# Reading the interface between a minibinder and a lasso peptide biosynthesis protein

The starting design is a 65-residue minibinder with three helices, the first and third of which lie against the target. That target is a lasso peptide biosynthesis protein from Gammaproteobacteria, or possibly one domain of it.

Target sequence: MVDAWLNTAGKLAEGLSNGKRLYHAYAALIRFIDADDWAGACHSSSAVLYILLSEMGFSPRLMIGEVRAPAGTFDHSWVEVEGKIFDAAAGYPGEECIDVGGSVFASVDLRTGRPTENDYGVSSQDGLDDVGRFVAGANLSDYAAGMPPGPSLWDLAKLIGAACGVKLKVGDLRRKYGKVQRTLASSEAVG

Starting design: SIKRMIEIAQLASPIITELYEYYKKRGGGITLEDAMEYVLEELRKILPEKDFDLARSLVRFQLSR

Backbone model:
Amino acid sequence: MVDAWLNTAGKLAEGLSNGKRLYHAYAALIRFIDADDWAGACHSSSAVLYILLSEMGFSPRLMIGEVRAPAGTFDHSWVEVEGKIFDAAAGYPGEECIDVGGSVFASVDLRTGRPTENDYGVSSQDGLDDVGRFVAGANLSDYAAGMPPGPSLWDLAKLIGAACGVKLKVGDLRRKYGKVQRTLASSEAVG
Amino acid sequence: SIKRMIEIAQLASPIITELYEYYKKRGGGITLEDAMEYVLEELRKILPEKDFDLARSLVRFQLSR
């Protein structure tokens, strides 16, 4: 399954600026998610991708917001590069989460090979839940302090970065990215 | 607040770690619901009641990912 998705992503990358490097970062991330059964990890995996692409010279945006899929609306984090959506976690929902399609590469649903049907950055009356509000309000240092026990955000970025040829040091990452805050995506974000 | 969520997460983290090490050592597992109950029961010993809803949300987040 992930190999078929990555084959599709690889073809899509041919149409992107520096797409081969972008593809390698995305592939390293999704292979880690698949191999480690890292389901439901949209907030952490998007932060890792953001860090890797930033280290590779891209200008990614780290996003959080509500996403409307045909099956329902949920809180989510993702990455944008030049207006295109990169969302590896979408294809790996947590045990209690609905199936919202395949992983998304360059705004394409890798399960179908067509533009994603997920609408990123919608606004509901209730907004983000408590965890979503924490993630949206926290910088990455604060987010990392609230992460589940286990490897830190910085450890994960270093590990996954090594798999795509990016040599990183935890101390450098914490210093460089610790103050980064996600951008809240909303059609009515003017408050 | 963000500071309060971090404080609760840091209080929960060693409880969760101890629980995981216990089951890893014995070769068994624990359901999400049983893990939730255990961690929240331990947290109730040290958190004021006003923080229980927030703690529940955060512990579920930590145990799910």
């Amino acid at each position: 399954m992930v190999d078929a998705w990555l084959n599709t992503a690889g073809k899509l990358a041919e149409g992107l600026s520096n797409g081969k490097r972008l593809y390698h970062a995305y592939a390293a991330l999704i292979r880690f998610i698949d191999a480690d059964d890292w389901a439901g990890a949209c907030h952490s995996s998007s932060a890792v991708l953001y860090i890797l692409l930033s280290e590779m010279g891209f200008s990614p945006r780290l996003m959080i917001g509500e996403v409307r899929a045909p099956a329902g609306t949920f809180d989510h984090s993702w990455v944008e590069v030049e207006g295109k959506i990169f969302d590896a976690a979408a294809g790996y929902p947590g045990e209690e989460c609905i199936d919202v399609g395949g992983s998304v590469f360059a705004s394409v649903d890798l399960r179908t090979g067509r533009p994603t049907e997920n609408d990123y950055g919608v606004s509901s009356q209730d907004g983000l839940d408590d965890v979503g509000r924490f993630v949206a309000g926290a910088n990455l240092s604060d987010y990392a302090a609230g992460m589940p026990p286990g490897p830190s955000l910085w450890d994960l970025a270093k590990l996954i970065g090594a798999a795509c040829g990016v040599k990183l040091k935890v101390g450098d990452l914490r210093r460089k990215y610790g103050k980064v805050q996600r951008t809240l995506a909303s059609s009515e974000a003017v408050g | 607040s963000i500071k309060r969520m971090i404080e609760i997460a840091q209080l929960a983290s060693p409880i969760i770690t101890e629980l995981y090490e216990y089951y890893k050592k014995r070769g068994g597992g624990i359901t999400l619901e049983d893990a939730m109950e255990y961690v929240l029961e331990e947290l109730r010993k040290i958190l004021p009641e006003k923080d229980f809803d927030l703690a529940r949300s955060l512990v579920r987040f930590q145990l799910s990912r």

On binder helix 1, I2, M5 and I6 gather around target F134, while A9 meets target G146 and I16 meets target P149. On helix 3, L54 rests against target D130, R60 pairs with target E96, and F61 and Q62 adjoin target P148. The binder's terminal R65 reaches target W38, A41 and P148.

Nothing here is measured in a lab: every structure and every effect is a computer prediction. Each mutant is made from the best design so far, called the working design, and compared with it.

## Helix 3 and the start of helix 1

Binder F61 sets its ring against target V131, Y143 and P148. What does F61M do?

Result: The predicted effect is negative, and the working design stays as it is. The mutant cannot be placed reliably on the target. A flexible methionine may cover this hydrophobic patch less well than a flat ring.

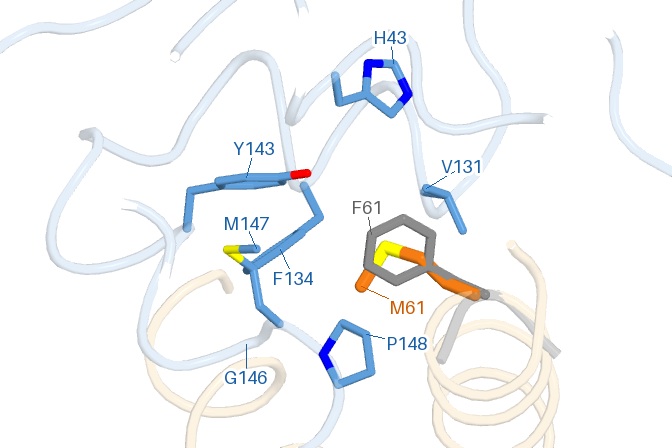
F61M, with the old side chain in gray, the new one in orange and target residues, including V131, Y143 and P148, in blue. The close-ups each come from a single predicted structure, whose polar contacts are dashed; the text counts only contacts that most of the models share.

Binder I2 contacts target F134, G137, A138 and D142, while T17 grazes target P149 and L32 grazes target E96. What happens with I2R, T17I and L32R together?

Result: The set has a negative predicted effect and is dropped. No dependable arrangement emerges. A charge at the largely nonpolar site of I2 is one possible cause, though the substitutions cannot be separated.

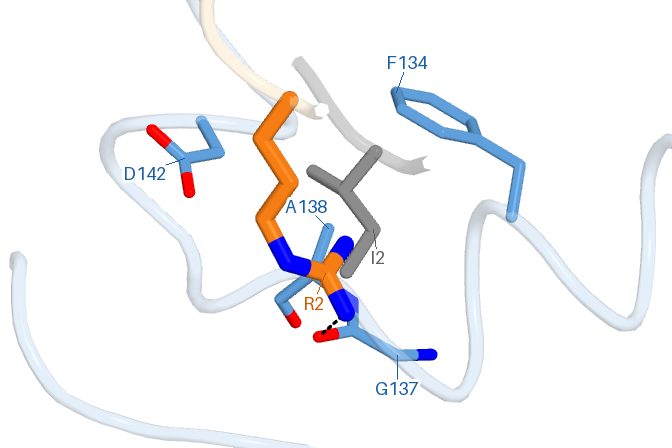
I2R beside target F134, G137, A138 and D142.

Binder Q62 hydrogen-bonds to the backbone of target M147 and leans on P148. How does Q62F fare?

Result: The predicted effect is neutral, so Q62 stays. The binder shifts, and F62 lies against target F134 and G146. Binder Y20, L58 and F61 gain target P149, F134 and H43 respectively, while I2 loses target A138 and D142, and A9 loses target G146. The new packing may roughly repay the lost hydrogen bond and contacts.

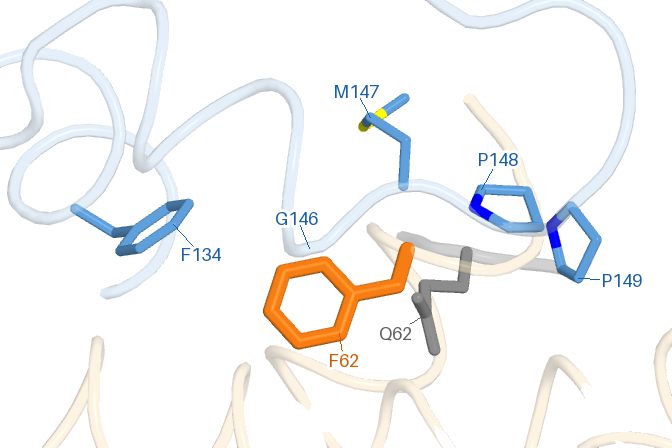
Q62F with target F134, G146, M147 and P148.

Return to binder F61, on target V131, Y143 and P148. What would you expect from F61W?

Result: The predicted effect is strongly positive, and this mutant becomes the working design. W61 keeps the old partners and adds target H43, F134 and G146. Binder L32 now meets target E96, and Q62 hydrogen-bonds to the backbone of target G146. With methionine below phenylalanine and tryptophan above it, the site appears to reward a broad aromatic surface.

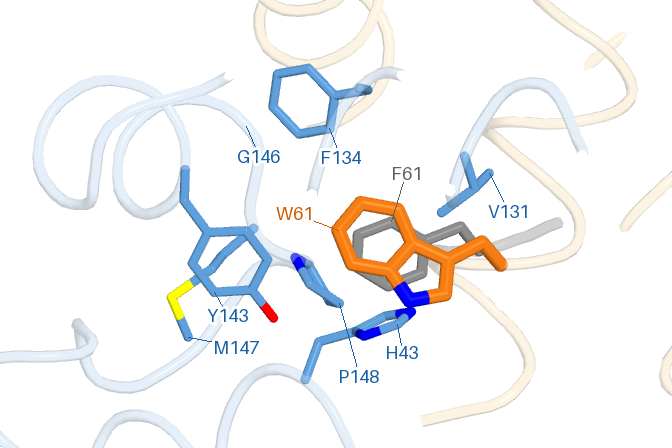
F61W among target H43, V131, F134, Y143, G146 and P148.

## Helix 1 beside target P149

Binder A12 has no lasting partner, S13 only brushes target P149, and R60 forms a salt bridge with target E96. What follows from A12G, S13R and R60K?

Result: All three are carried forward, as the predicted effect is positive. R13 stretches along target A145, G146, M147 and P149, hydrogen-bonding to the backbone of M147 and G150, while K60 scarcely reaches target E96. Binder M5, I6 and A9 gain target R133, A138 and F134 respectively, and I2 loses target F134, A138 and D142. Arginine's reach and hydrogen-bond donors suit exposed backbone, so R13 may contribute, but no mutant isolates it.

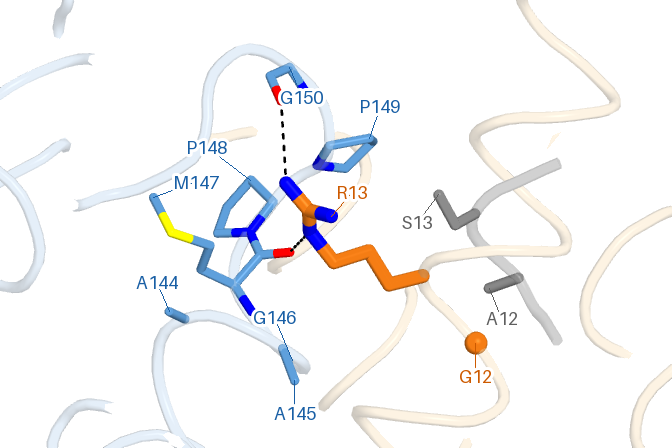
S13R and A12G with the target stretch from A144 to G150.

Binder Y20 now rests on target P149, whereas K24 and G29 make no consistent contact. What do Y20W, K24R and G29E bring?

Result: The predicted effect is negligible, and none is kept. W20 still touches target P149, and R24 and E29 find no partner. The larger ring seems to have no further surface to cover here.

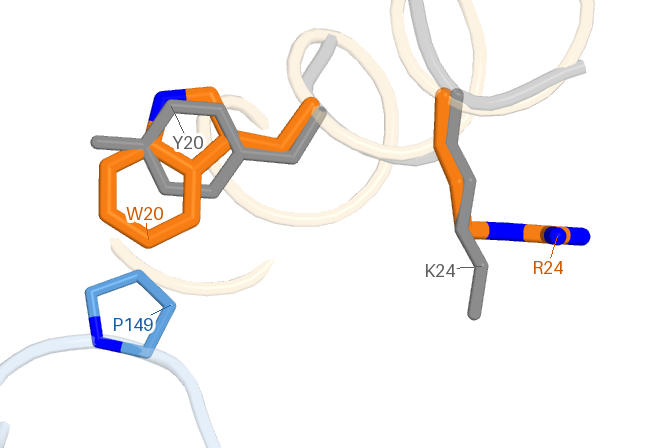
Y20W and K24R with target P149.

## Helix 3 around target V131 and F134

Binder L58 sits against target V131 and F134. How does the interface respond to L58F?

Result: Leucine stays, because the predicted effect is negative. F58 holds target F134 but loses V131. Helix 1 also readjusts: I2 regains target F134, A138 and D142, while M5, I6 and A9 give up their recently gained contacts. The rigid ring probably fits this space less comfortably than leucine.

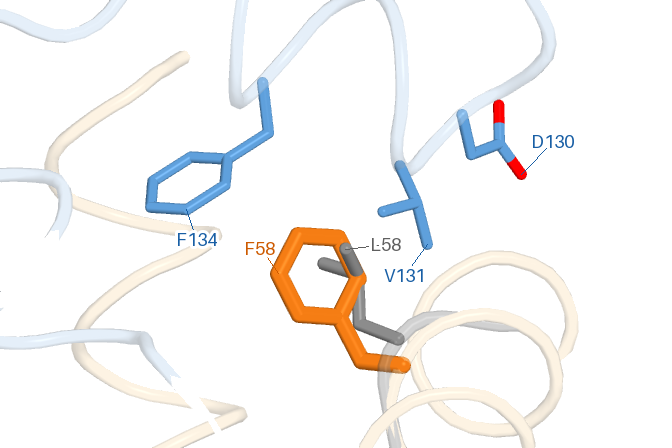
L58F next to target D130, V131 and F134.

Binder I16 touches target P149, L58 touches target V131 and F134, and K60 skims target E96. Binder Q62 engages target P148 and the backbone of G146. Where do I16V, L58H, K60F and Q62A lead?

Result: The predicted effect is strongly negative, and the mutant is discarded. Its position on the target is uncertain. Polar histidine in a hydrophobic site and the removal of the Q62 amide are both plausible costs.

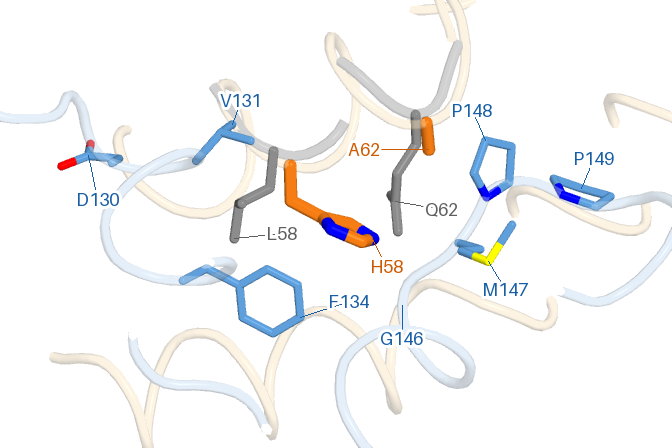
Q62A and L58H with target V131, F134, G146 and P148.

## Along helix 1 and across to helix 2

Binder K3 has no regular contact with the target. What does reversing its charge with K3E do?

Result: The predicted effect is neutral, and K3 remains. E3 finds no partner either, which suggests that charge matters little here.

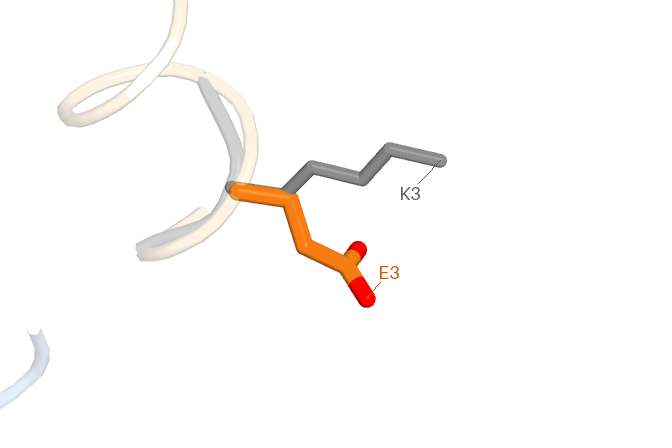
K3E, with no target residue near enough to draw.

In the working design, Q10 hydrogen-bonds to both the side chain and the backbone of target D142 and lies against A145. What about Q10P?

Result: A large negative predicted effect rules it out. No trustworthy complex is obtained. Proline cannot donate hydrogen bonds and tends to bend helices, so it probably disturbs both the link to target D142 and helix 1 itself.

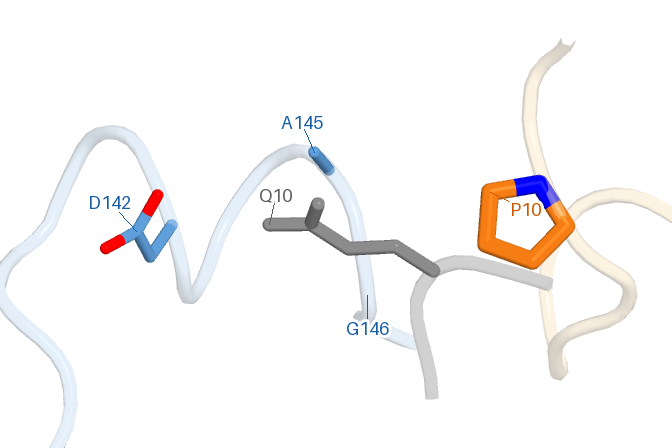
Q10P, laid onto the earlier design's pose, near target D142, A145 and G146.

Binder A9 meets target F134 and G146, and R13 runs along the target from A145 to G150. Binder L54 contacts target D130, and K60 hardly reaches target E96. How do A9V, R13H, L54F and K60R turn out?

Result: Their predicted effect is strongly negative, and the working design is unchanged. V9 and F54 keep the same partners, and R60 does not recover its salt bridge. H13 bonds to the backbone of target M147 and touches P148 and P149, but loses A145, G146 and G150. Binder M5 leaves target R133, W61 leaves target H43, and Q10 loses its backbone bond to target D142. Histidine's shorter reach or crowding by valine could be responsible.

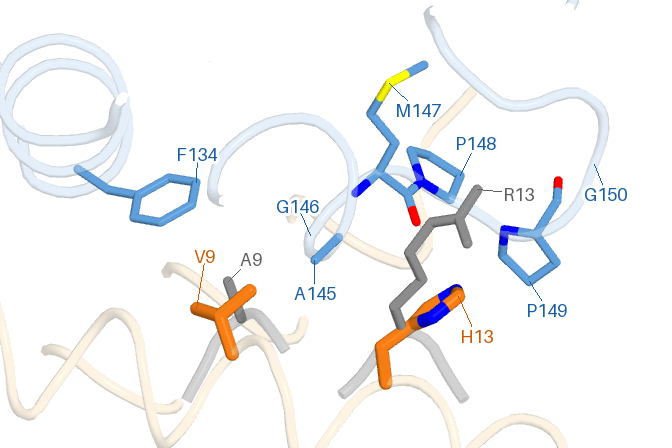
R13H and A9V with target F134 and A145 through G150.

Binder T17 is at the fringe of target P149, while P14, K25 and, by now, L32 have no stable partners. What comes of P14R, T17V, K25S and L32R?

Result: The predicted effect is positive, and all four join the working design. V17 settles on target P149 and R32 forms a salt bridge with target E95, while R14 and S25 stay unengaged. Binder M5 gains target D130, A9 loses target G146, and R13 loses its packing with target M147 and its bond to G150. The new contacts may help, as may removing a proline from helix 1. L32R also appears in an earlier negative mutant, so its own share is unclear.

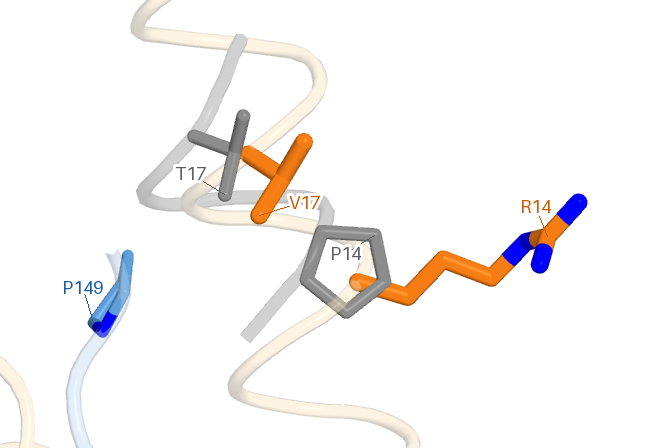
T17V and P14R with target P149.

## The binder glutamines facing target D142 and G146

Binder M5 spans target D130, R133 and F134, Q10 bonds to target D142, and Q62 bonds to the backbone of target G146. What is your guess for M5I, Q10R and Q62R?

Result: The predicted effect is negative by a wide margin, and nothing is retained. The mutant has no well-defined placement. Arginines may be too long to reproduce the glutamines' hydrogen bonds, and isoleucine lacks methionine's reach.

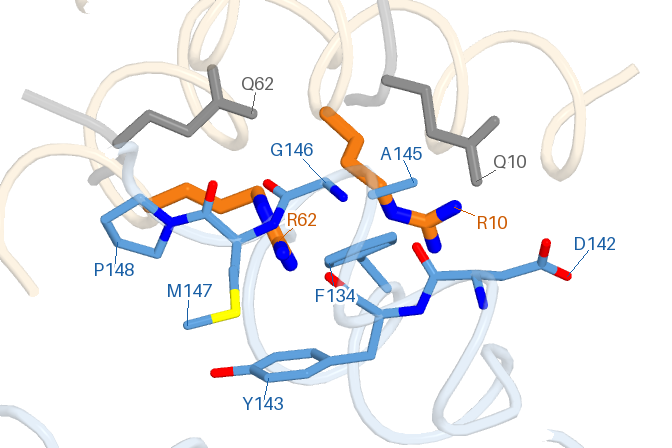
Q10R and Q62R, overlaid on the earlier design's pose, with target D142, A145, G146 and P148.

Alongside those same glutamine contacts, binder W61 now touches target V131, F134, Y143, M147 and P148. What do Q10T, W61H and Q62W do?

Result: This mutant is set aside with a strongly negative predicted effect. Its contacts cannot be read with confidence. A smaller, more polar ring at position 61 is a likely cost, given the earlier substitutions there, though both glutamines are also gone.

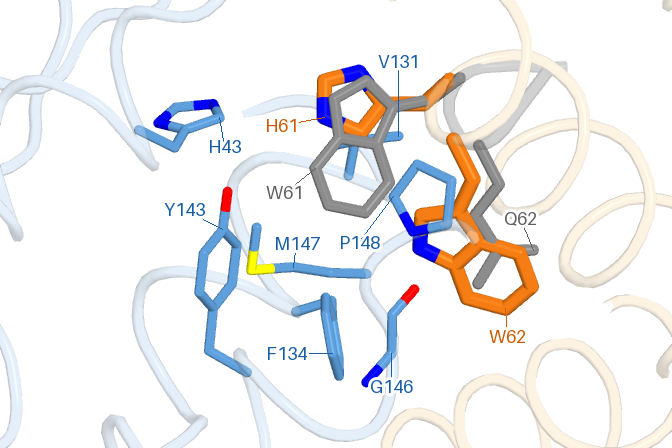
W61H and Q62W among target V131, F134, Y143, M147 and P148.

## The flanks at target D130 and P149

Binder V17 rests on target P149, L54 on target D130, and L58 on target V131 and F134. How do V17M, L54R and L58D fare?

Result: The predicted effect is strongly negative, so none is adopted. No reliable binding arrangement appears. Although R54 could in principle pair with target D130, D58 would bring a negative charge onto a hydrophobic surface near that same acid, which is probably costly.

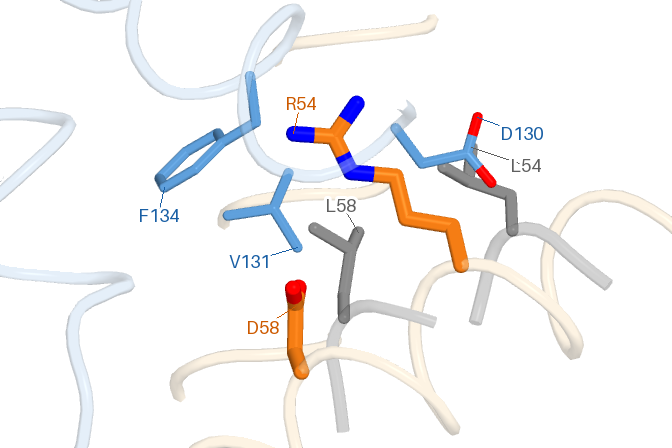
L58D and L54R, laid onto the earlier design's pose, beside target D130, V131 and F134.

Binder R13 covers target A145, G146 and P149 and bonds to the backbone of M147. With I16 on target P149 and L58 on target V131 and F134, what follows from R13M, I16V and L58F?

Result: A negative predicted effect leaves the working design in place. All three keep their packing partners, but M13 lacks the hydrogen bond. Binder W61 gains target G146, and V17 loses target P149. The missing bond may matter, although L58F is already unfavorable alone.

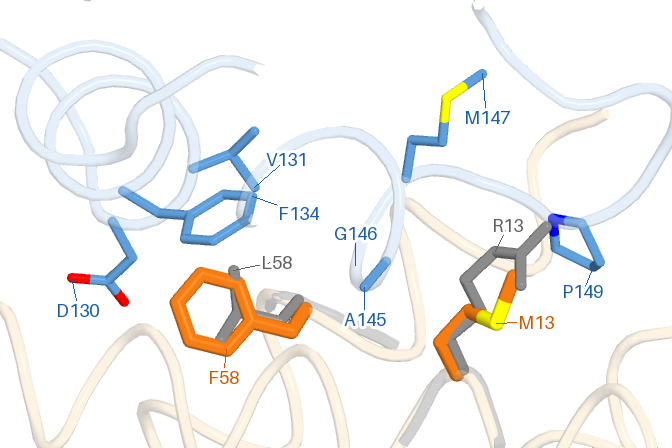
R13M and L58F with target V131, F134, A145, M147 and P149.

Binder I2 touches target G137, and M5 touches target D130, R133 and F134. Binder Q10 bonds to target D142, and V17 meets target P149. What happens with I2Y, M5T, Q10N and V17F?

Result: The predicted effect is large and negative, and the substitutions are dropped. Y2 keeps target G137, but T5 retains only target F134, and F17 has no settled contact. N10 loses the bonds to target D142 and merely skims A145 and G146, while binder R13 regains packing with target M147. The shorter side chains at positions 5 and 10 seem unable to span the gap.

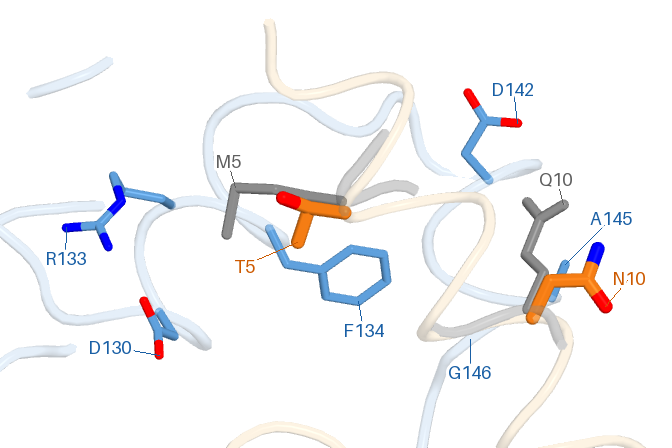
M5T and Q10N with target D130, R133, F134, D142 and A145.

## The whole interface

The best design overall carries A12G, S13R, P14R, T17V, K25S, L32R, R60K and F61W. Relative to the start, their combined predicted effect is strongly positive, and the interface is modelled with confidence.

Final design: SIKRMIEIAQLGRRIIVELYEYYKSRGGGITREDAMEYVLEELRKILPEKDFDLARSLVKWQLSR

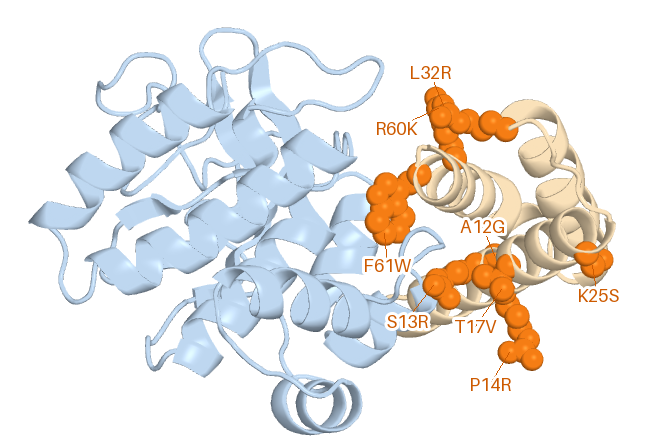
The final complex, with the target in pale blue, the binder in pale orange and the side chains that differ from the start as orange spheres.

What does this target want from a binder? The predictions most clearly favor a large aromatic side chain at binder position 61, where tryptophan covers target V131, F134, Y143, M147 and P148. They prefer leucine beside it at position 58, with binder M5, I6 and A9 completing the nonpolar surround of target F134.

Around that core, they favor polar side chains of suitable reach: Q10 for target D142, R13 for the backbone of target M147, and R32 for target E95. Binder I16 and V17 supply aliphatic cover for target P149. Support for these choices comes mostly from combined substitutions and is less certain. Binder Q62 bonds to the backbone of target G146, though phenylalanine is tolerated there in the starting design. Binder S57 and R65 bond to target D130 and the backbone of D37 respectively, but are never varied.

The predictions argue against smaller side chains at binder position 61, proline at 10 and phenylalanine at 58. More tentatively, they discourage polar or charged residues at 58 and shorter side chains at 5, 10 and 13.